Side-chain replacements in a minibinder against a DinB superfamily protein

The surface that the binder covers on its target, a DinB superfamily protein, runs from a loop with an exposed phenylalanine into a helix bearing leucines, with lysines and an arginine alongside. The 70-residue starting minibinder meets this patch mainly through its second helix, with further contacts from two strands.

Target sequence: MLIDKSLQEIEKLLPFFKKTNVKVSAVNVGWHLDHSLKVVNNVCLAIKQSKVENYKSNFSFLKSYILLIGIIPRGKAKAPKNVISTADIFENDILEQLISARINLEEVKKMPAKSHFRHPHFGMLCLKKSLRFLAIHTNHHLKIAQDIIKN

Starting binder sequence: MTLDELLARIANAEDDDEAEDLFNAYARAKMREYPHLRFALAKDKDGNFLVIILDERTGKLTIRPAYANQ

Co-folded model of the target and the binder:
Amino acid sequence: MLIDKSLQEIEKLLPFFKKTNVKVSAVNVGWHLDHSLKVVNNVCLAIKQSKVENYKSNFSFLKSYILLIGIIPRGKAKAPKNVISTADIFENDILEQLISARINLEEVKKMPAKSHFRHPHFGMLCLKKSLRFLAIHTNHHLKIAQDIIKN
Amino acid sequence: MTLDELLARIANAEDDDEAEDLFNAYARAKMREYPHLRFALAKDKDGNFLVIILDERTGKLTIRPAYANQ
Repeated sequence: MLIDKSLQEIEKLLPFFKKTNVKVSAVNVGWHLDHSLKVVNNVCLAIKQSKVENYKSNFSFLKSYILLIGIIPRGKAKAPKNVISTADIFENDILEQLISARINLEEVKKMPAKSHFRHPHFGMLCLKKSLRFLAIHTNHHLKIAQDIIKN
Repeated sequence: MTLDELLARIANAEDDDEAEDLFNAYARAKMREYPHLRFALAKDKDGNFLVIILDERTGKLTIRPAYANQ
């Protein structure tokens, strides 16, 4: 699923943000939406701040596999600590982040191909691979959120 | 594109990003045509890329190195 379609799905799921299902996830729908958007916006900020002359491509087996398959196994990957929220999550906060994410994504798509962010496990990801990572990561949490809502 | 052609292009790739892009395009196309095949990209200890192919029906594992063209 492309990142733009993932953001549309976040908007559709937003009314269910308080929904829980402990058989599926220890946290509610709102946490997954909030977490996904925090990652999108933080990665976009890092891309905007990146300098193309610092970019070095690298190989990582795990990165290569996830980018090929397009699926993150549940319970195997961990969010960066700077995007985990311990505060109460409100619907308006998610909506504001969604608006920001749409703006930020349109801006970073126009940046040079070697604009990048550094993932703690994958290393530097160029613009194309960063956008694919964001789509994969957001879709991972959307599938969990959908499963919380569905029975 | 054939596996031999892929290996030659990976071996001559400008950087790891190009090698990964070539591999991903090939692997996705092959998995669409042959859903029982699984693909992975790895490096050996000398830094050469390895294309790994698993046939899930038979358990057959094929490992093909991408050596630089001389």

All structures and binding changes described here are computed predictions, not observations. Each variant is built on the baseline, meaning the best design so far, and is compared with it. Replacements are always in the binder.

1. Problem: Would swapping the starting design for the A27G variant improve predicted binding? Solution: No, it is a setback. Binder A27, in the second helix, rests its methyl group against target L68, which glycine only grazes. The backbone hydrogen bond from binder D16 to target S57 also disappears. Reduced contact may explain the cost in this setting, and the starting design remains the baseline.

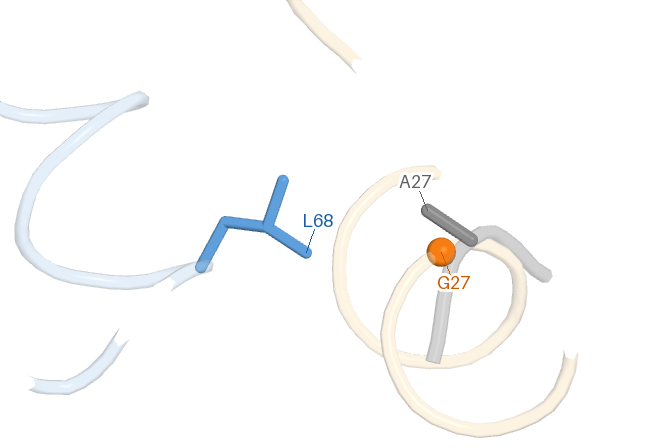
A27G beside target L68, with the old side chain gray, the new one orange and target residues blue. These views use one predicted model apiece and draw its polar contacts as dashes; the text counts only contacts that most of the models share.

2. Problem: Would the model prefer D16Q/E20W/M31G over the baseline? Solution: No, the baseline is predicted to bind far better. In the baseline, binder D16 hydrogen bonds to the target loop, E20 forms salt bridges with target K63 and K129, and M31 touches target L68. The variant cannot be placed reliably on the target, and this comparison cannot divide the blame among the three.

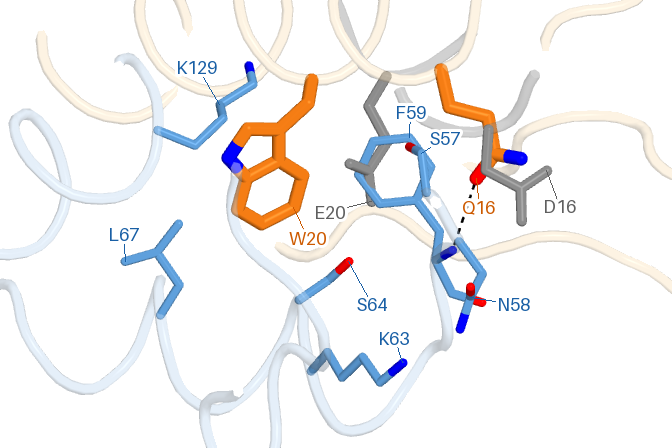
E20W and D16Q with target S57, N58, F59, K63 and K129.

3. Problem: Should I expect D16Q alone to boost binding? Solution: No, expect a steep decline. Near the start of the binder's second helix, glutamine hydrogen bonds to the backbone of target N58 and F59, but the bond to target S57 is gone. Binder D15 and D17 lose contact with S57 too, suggesting that this end of the helix sits less well against the loop.

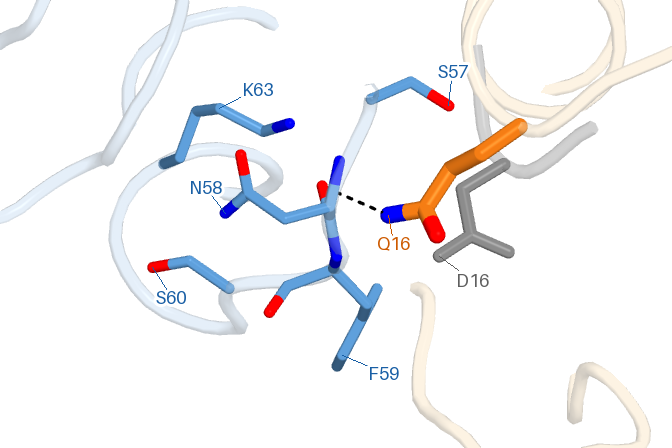
D16Q with target S57, N58, F59, S60 and K63.

4. Problem: Is N24F predicted to bind better than, worse than or the same as the baseline? Solution: Better. In the middle of the binder's second helix, asparagine reaches only target L68, whereas phenylalanine lies against S64, L67 and L68. Binder E20 also gains a hydrogen bond to target S64. A nonpolar ring probably suits the two leucines better than a polar amide does. N24F is carried forward.

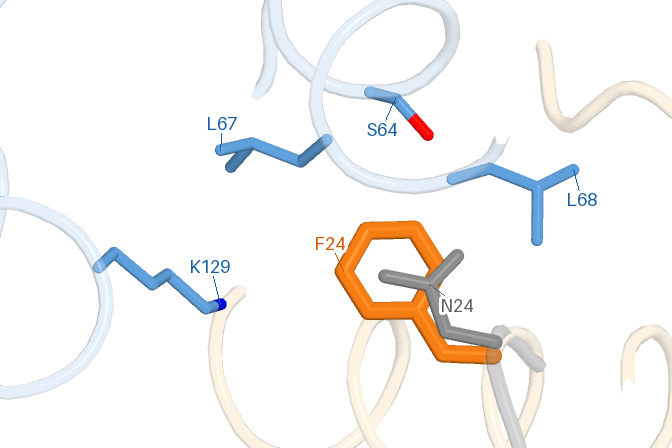
N24F with target S64, L67, L68 and K129.

5. Problem: What is the expected outcome of F24V/M31Y/K43V relative to the baseline? Solution: Binding is likely to be severely impaired. The replacements alter the binder's ring against target L67 and L68, its methionine against L68, and its strand lysine against F59. Valine is short and favors helices poorly, which could matter at position 24, but there is no dependable model of the complex to check this against.

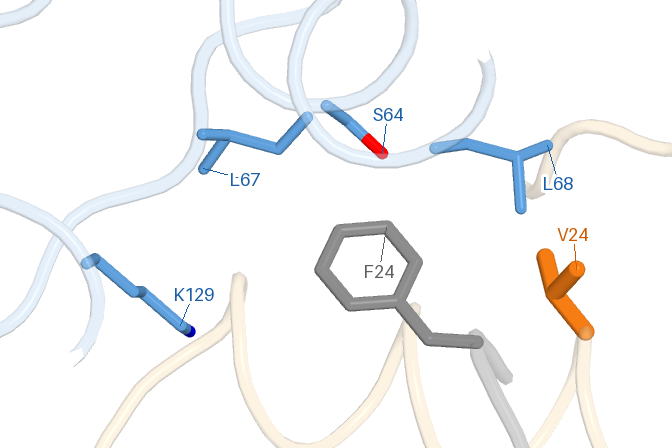
F24V laid onto the earlier design's pose, with target S64, L67, L68 and K129.

6. Problem: Would trading the baseline for D17L/F24T/A27N improve modelled binding? Solution: No, it is a large setback. Binder D17 hydrogen bonds to target Y55 and pairs with target K129, and a leucine side chain can do neither. The other two replacements put polar groups where nonpolar ones met target L68. Any of these might contribute, as the variant's binding position is unresolved.

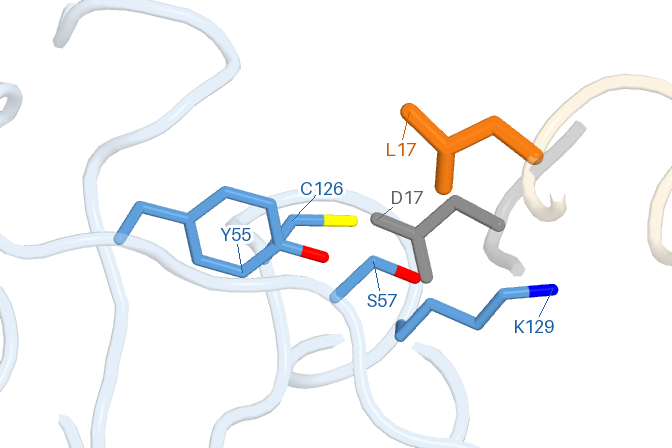
D17L with target Y55, S57, C126 and K129.

7. Problem: Would D17S/R28L/L41H be preferred for engaging the target? Solution: No, computed binding strongly favors the baseline. The variant gives up the charge that pairs with target K129, the arginine that bonds to the backbone of target L67, and a strand leucine against target F59. No trustworthy arrangement of the two proteins emerges, so the separate effects are unknown.

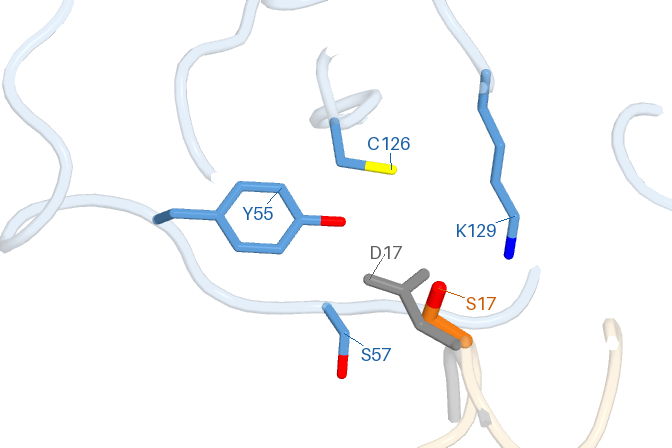
D17S laid onto the earlier design's pose, with target Y55, S57, C126 and K129.

8. Problem: Should I expect R28A to strengthen binding? Solution: No, expect a decline. Binder R28 sits near the like charge of target R132, but it also hydrogen bonds to the backbone of target L67. Alanine makes no lasting contact, and binder E20 loses its bond to target S64. The lost bonds apparently outweigh any relief from repulsion.

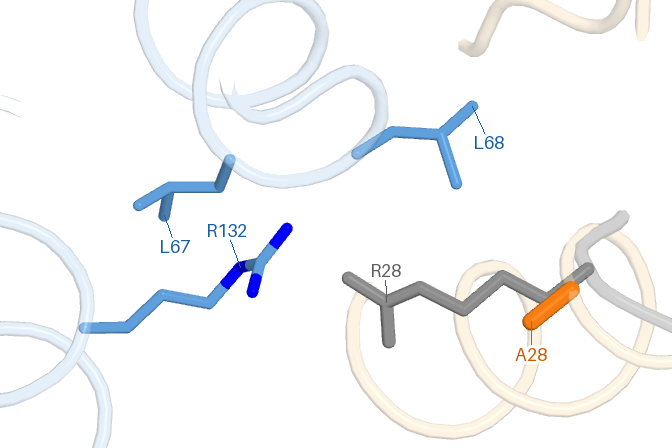
R28A with target L67, L68 and R132.

9. Problem: Is H36Q better, worse or the same for predicted binding? Solution: About the same. Position 36 lies in a binder loop, where neither histidine nor glutamine keeps in contact with the target, so there is presumably little to gain or lose. The baseline keeps H36.

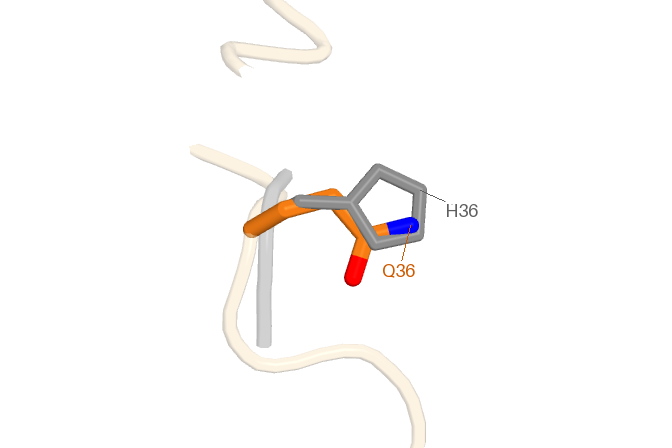
H36Q, with no target residue close enough to be drawn.

10. Problem: How is D16A/L22Y/F24N expected to compare with the baseline? Solution: Binding is likely impaired. Binder A16 still touches target N58 and F59 but lacks aspartate's hydrogen bonds to the loop. Position 22 makes no steady contact either way. Restoring binder N24 shrinks its reach to target L68 alone and undoes the earlier gain, which plausibly explains part of the decline.

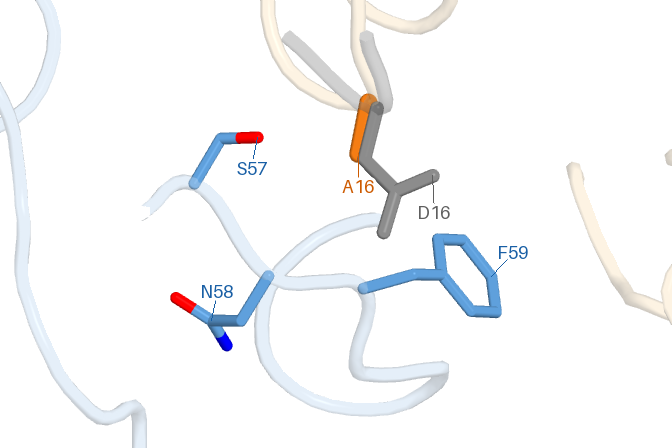
D16A with target S57, N58 and F59.

11. Problem: Would switching to F49Y improve predicted binding? Solution: No, it is a lateral change. On the binder's second strand, either aromatic ring lies against target F59, and the added hydroxyl finds no hydrogen bond partner on the target. Binder D16 gains some contact with target S57 without evident benefit. F49 stays.

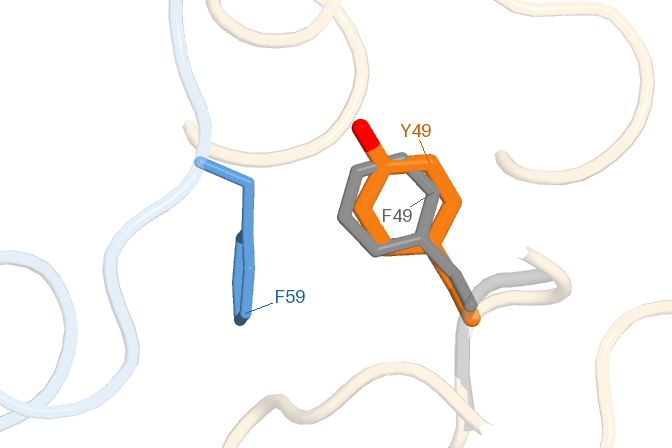
F49Y with target F59.

12. Problem: Would the model favor D17E/R28Q/K43R over the baseline? Solution: No, the baseline is expected to bind much better. Binder E17 and R43 keep their predecessors' partners, but Q28 loses the bond to target L67 and only brushes L68 and R132. Binder E20 also parts from target S64. This resembles R28A, although the contacts do not clearly explain why the drop is larger.

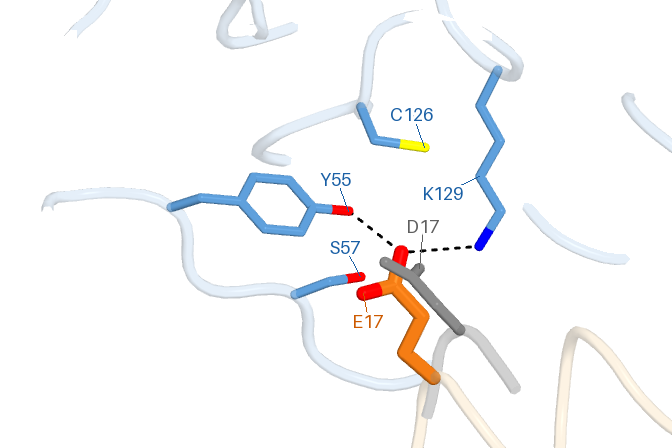
D17E with target Y55, S57, C126 and K129.

13. Problem: Should I expect D16P/F24L/A27G to boost binding? Solution: Yes, a boost is predicted. Binder P16 fits against target S57, N58 and F59 without aspartate's hydrogen bonds, L24 covers target L67 and L68, and G27 scarcely reaches L68. Binder F23 and M31 gain contacts with target S64 and I69, respectively. Proline is often comfortable in a helix's first turn and may steady it here, but no replacement can be credited alone. All three enter the baseline, including A27G, which was unfavorable by itself in the starting design.

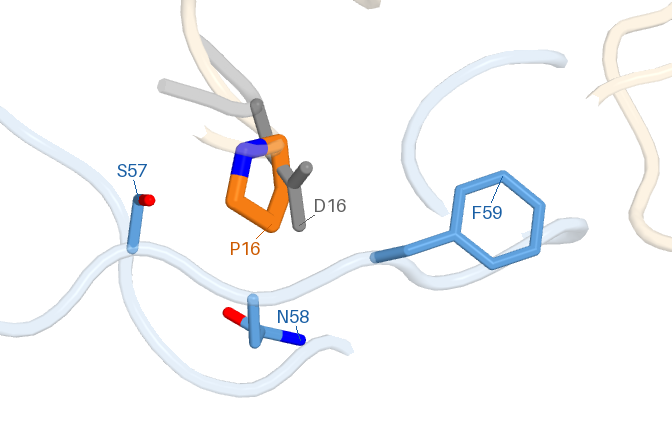
D16P with target S57, N58 and F59.

14. Problem: Is modelled binding better, worse or the same with D15S? Solution: Much the same. In the loop just before the binder's second helix, aspartate and serine both only skim target S57. The charge here seems to matter little, and D15 is retained.

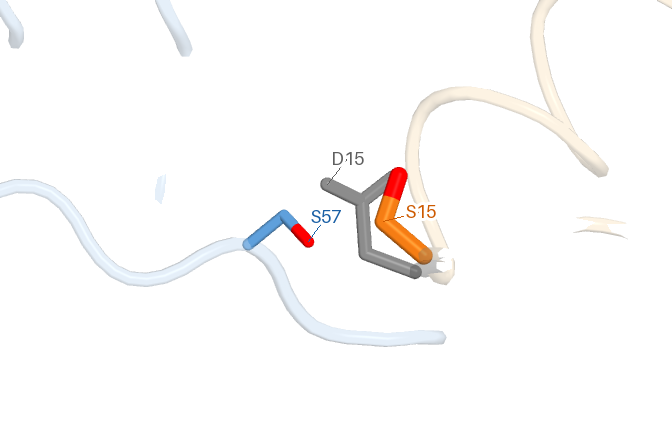
D15S with target S57.

15. Problem: What binding outcome is expected for P16I/D17N/M31W? Solution: It is likely to be far weaker than the baseline's. Binder I16 loses target S57. Neutral N17 makes a hydrogen bond to target K129 in place of the salt bridge and leaves Y55 and S57. Binder W31 touches target I69 but no longer L68. Both ends of the helix thus lose contacts, which may account for the size of the fall.

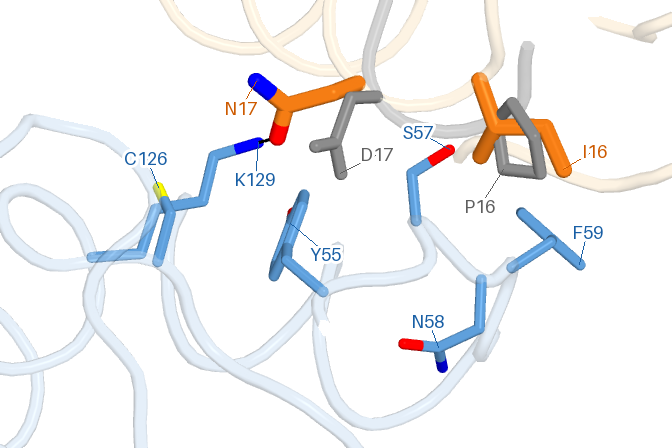
D17N and P16I with target Y55, S57, N58, F59 and K129.

16. Problem: Would adopting E20W/D21W/M31L improve computed binding? Solution: No, it is a major setback. Binder E20 pairs with target K63 and K129, and D21 also pairs with K129. Bulky, neutral tryptophans cannot make those salt bridges, a plausible cause of the loss. However, the model settles on no clear complex, and the effect of changing binder M31 beside target L68 and I69 is not isolated.

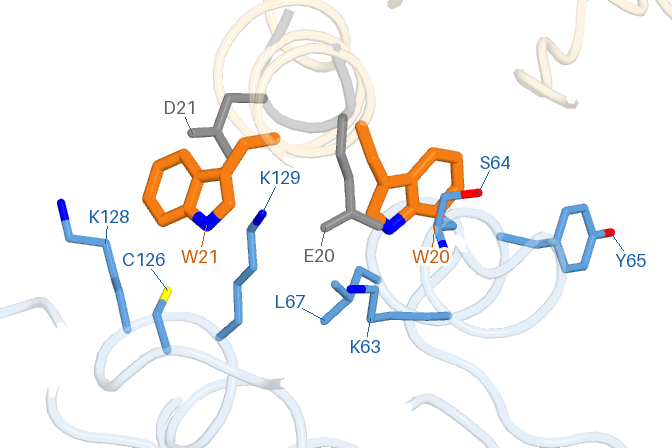
E20W and D21W laid onto the earlier design's pose, near target K63, S64, K128 and K129.

17. Problem: Would A42L be preferred over the baseline? Solution: No, the baseline is predicted to bind better. On the binder's first strand, A42 hardly meets target F59 and F61, while leucine presses against S60 and F61. Binder D15 and D17 gain salt bridges to target K114, but P16 and D17 lose target S57, and P16 loses N58. The larger side chain appears to shift the binder from its seat on the loop, so new contacts need not mean a net gain.

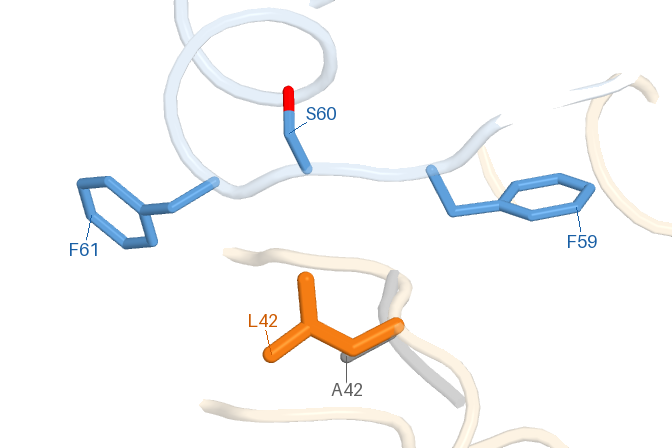
A42L with target F59, S60 and F61, the old binder laid onto the new pose.

18. Problem: Should I expect P16E/K43Q/I53V to enhance binding? Solution: No, expect little change. Binder E16 keeps contact with target S57, N58 and F59 and adds a hydrogen bond to S57. Binder Q43 still lies against target F59, and position 53 has no steady target contact before or after. The preserved contacts may explain the tie, and the baseline stands.

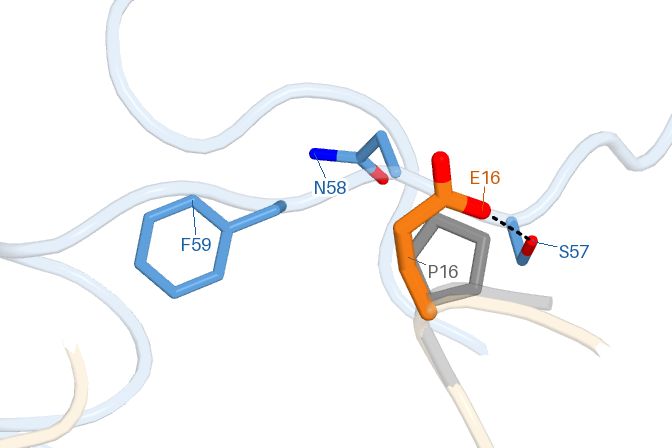
P16E with target S57, N58 and F59.

The best design overall is variant 13, which differs from the start by D16P/N24L/A27G. It is predicted to bind far better than the starting design, and its interface is modelled with confidence.

Final binder sequence: MTLDELLARIANAEDPDEAEDLFLAYGRAKMREYPHLRFALAKDKDGNFLVIILDERTGKLTIRPAYANQ

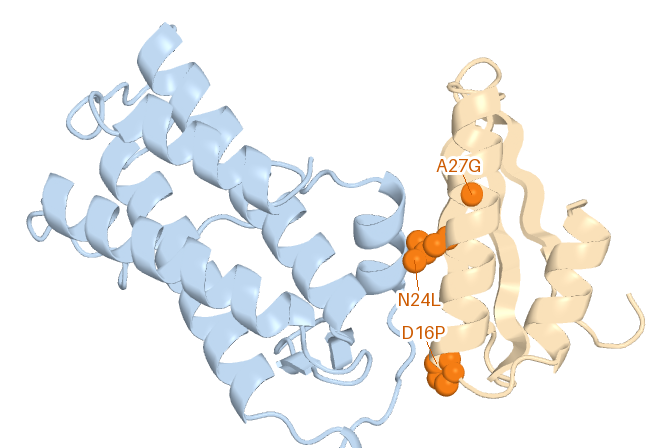
The whole final complex, with the target pale blue, the binder pale orange and side chains that differ from the start as orange spheres.

The predictions favor a binder whose second helix meets three neighboring parts of the target. At the target loop, binder position 16 should stay in touch with S57 as well as N58 and F59. Proline, aspartate and glutamate do so, while glutamine, alanine and isoleucine lose S57 and appear only in variants predicted to be weaker. Facing the target lysines, the favored binder residues are acidic: D17, E20 and D21 all pair with target K129, with D17 also bonding to target Y55 and E20 to target K63. The evidence for these acids comes from combined replacements.

At target L67, L68 and I69, the predictions favor nonpolar side chains, with leucine or phenylalanine at binder position 24 supported by F23 and M31. They also favor keeping binder R28 for its bond to the backbone of target L67, despite the nearby positive charge. On the strands, binder L41, K43 and F49 surround target F59, with glutamine tolerated at 43 and tyrosine at 49, while binder A40 meets target F61.

The changes to avoid, on these predictions, are removing the binder's acids opposite the lysines, replacing R28, putting a small polar residue at 24, and adding bulk at 42 that draws the helix away from the target loop.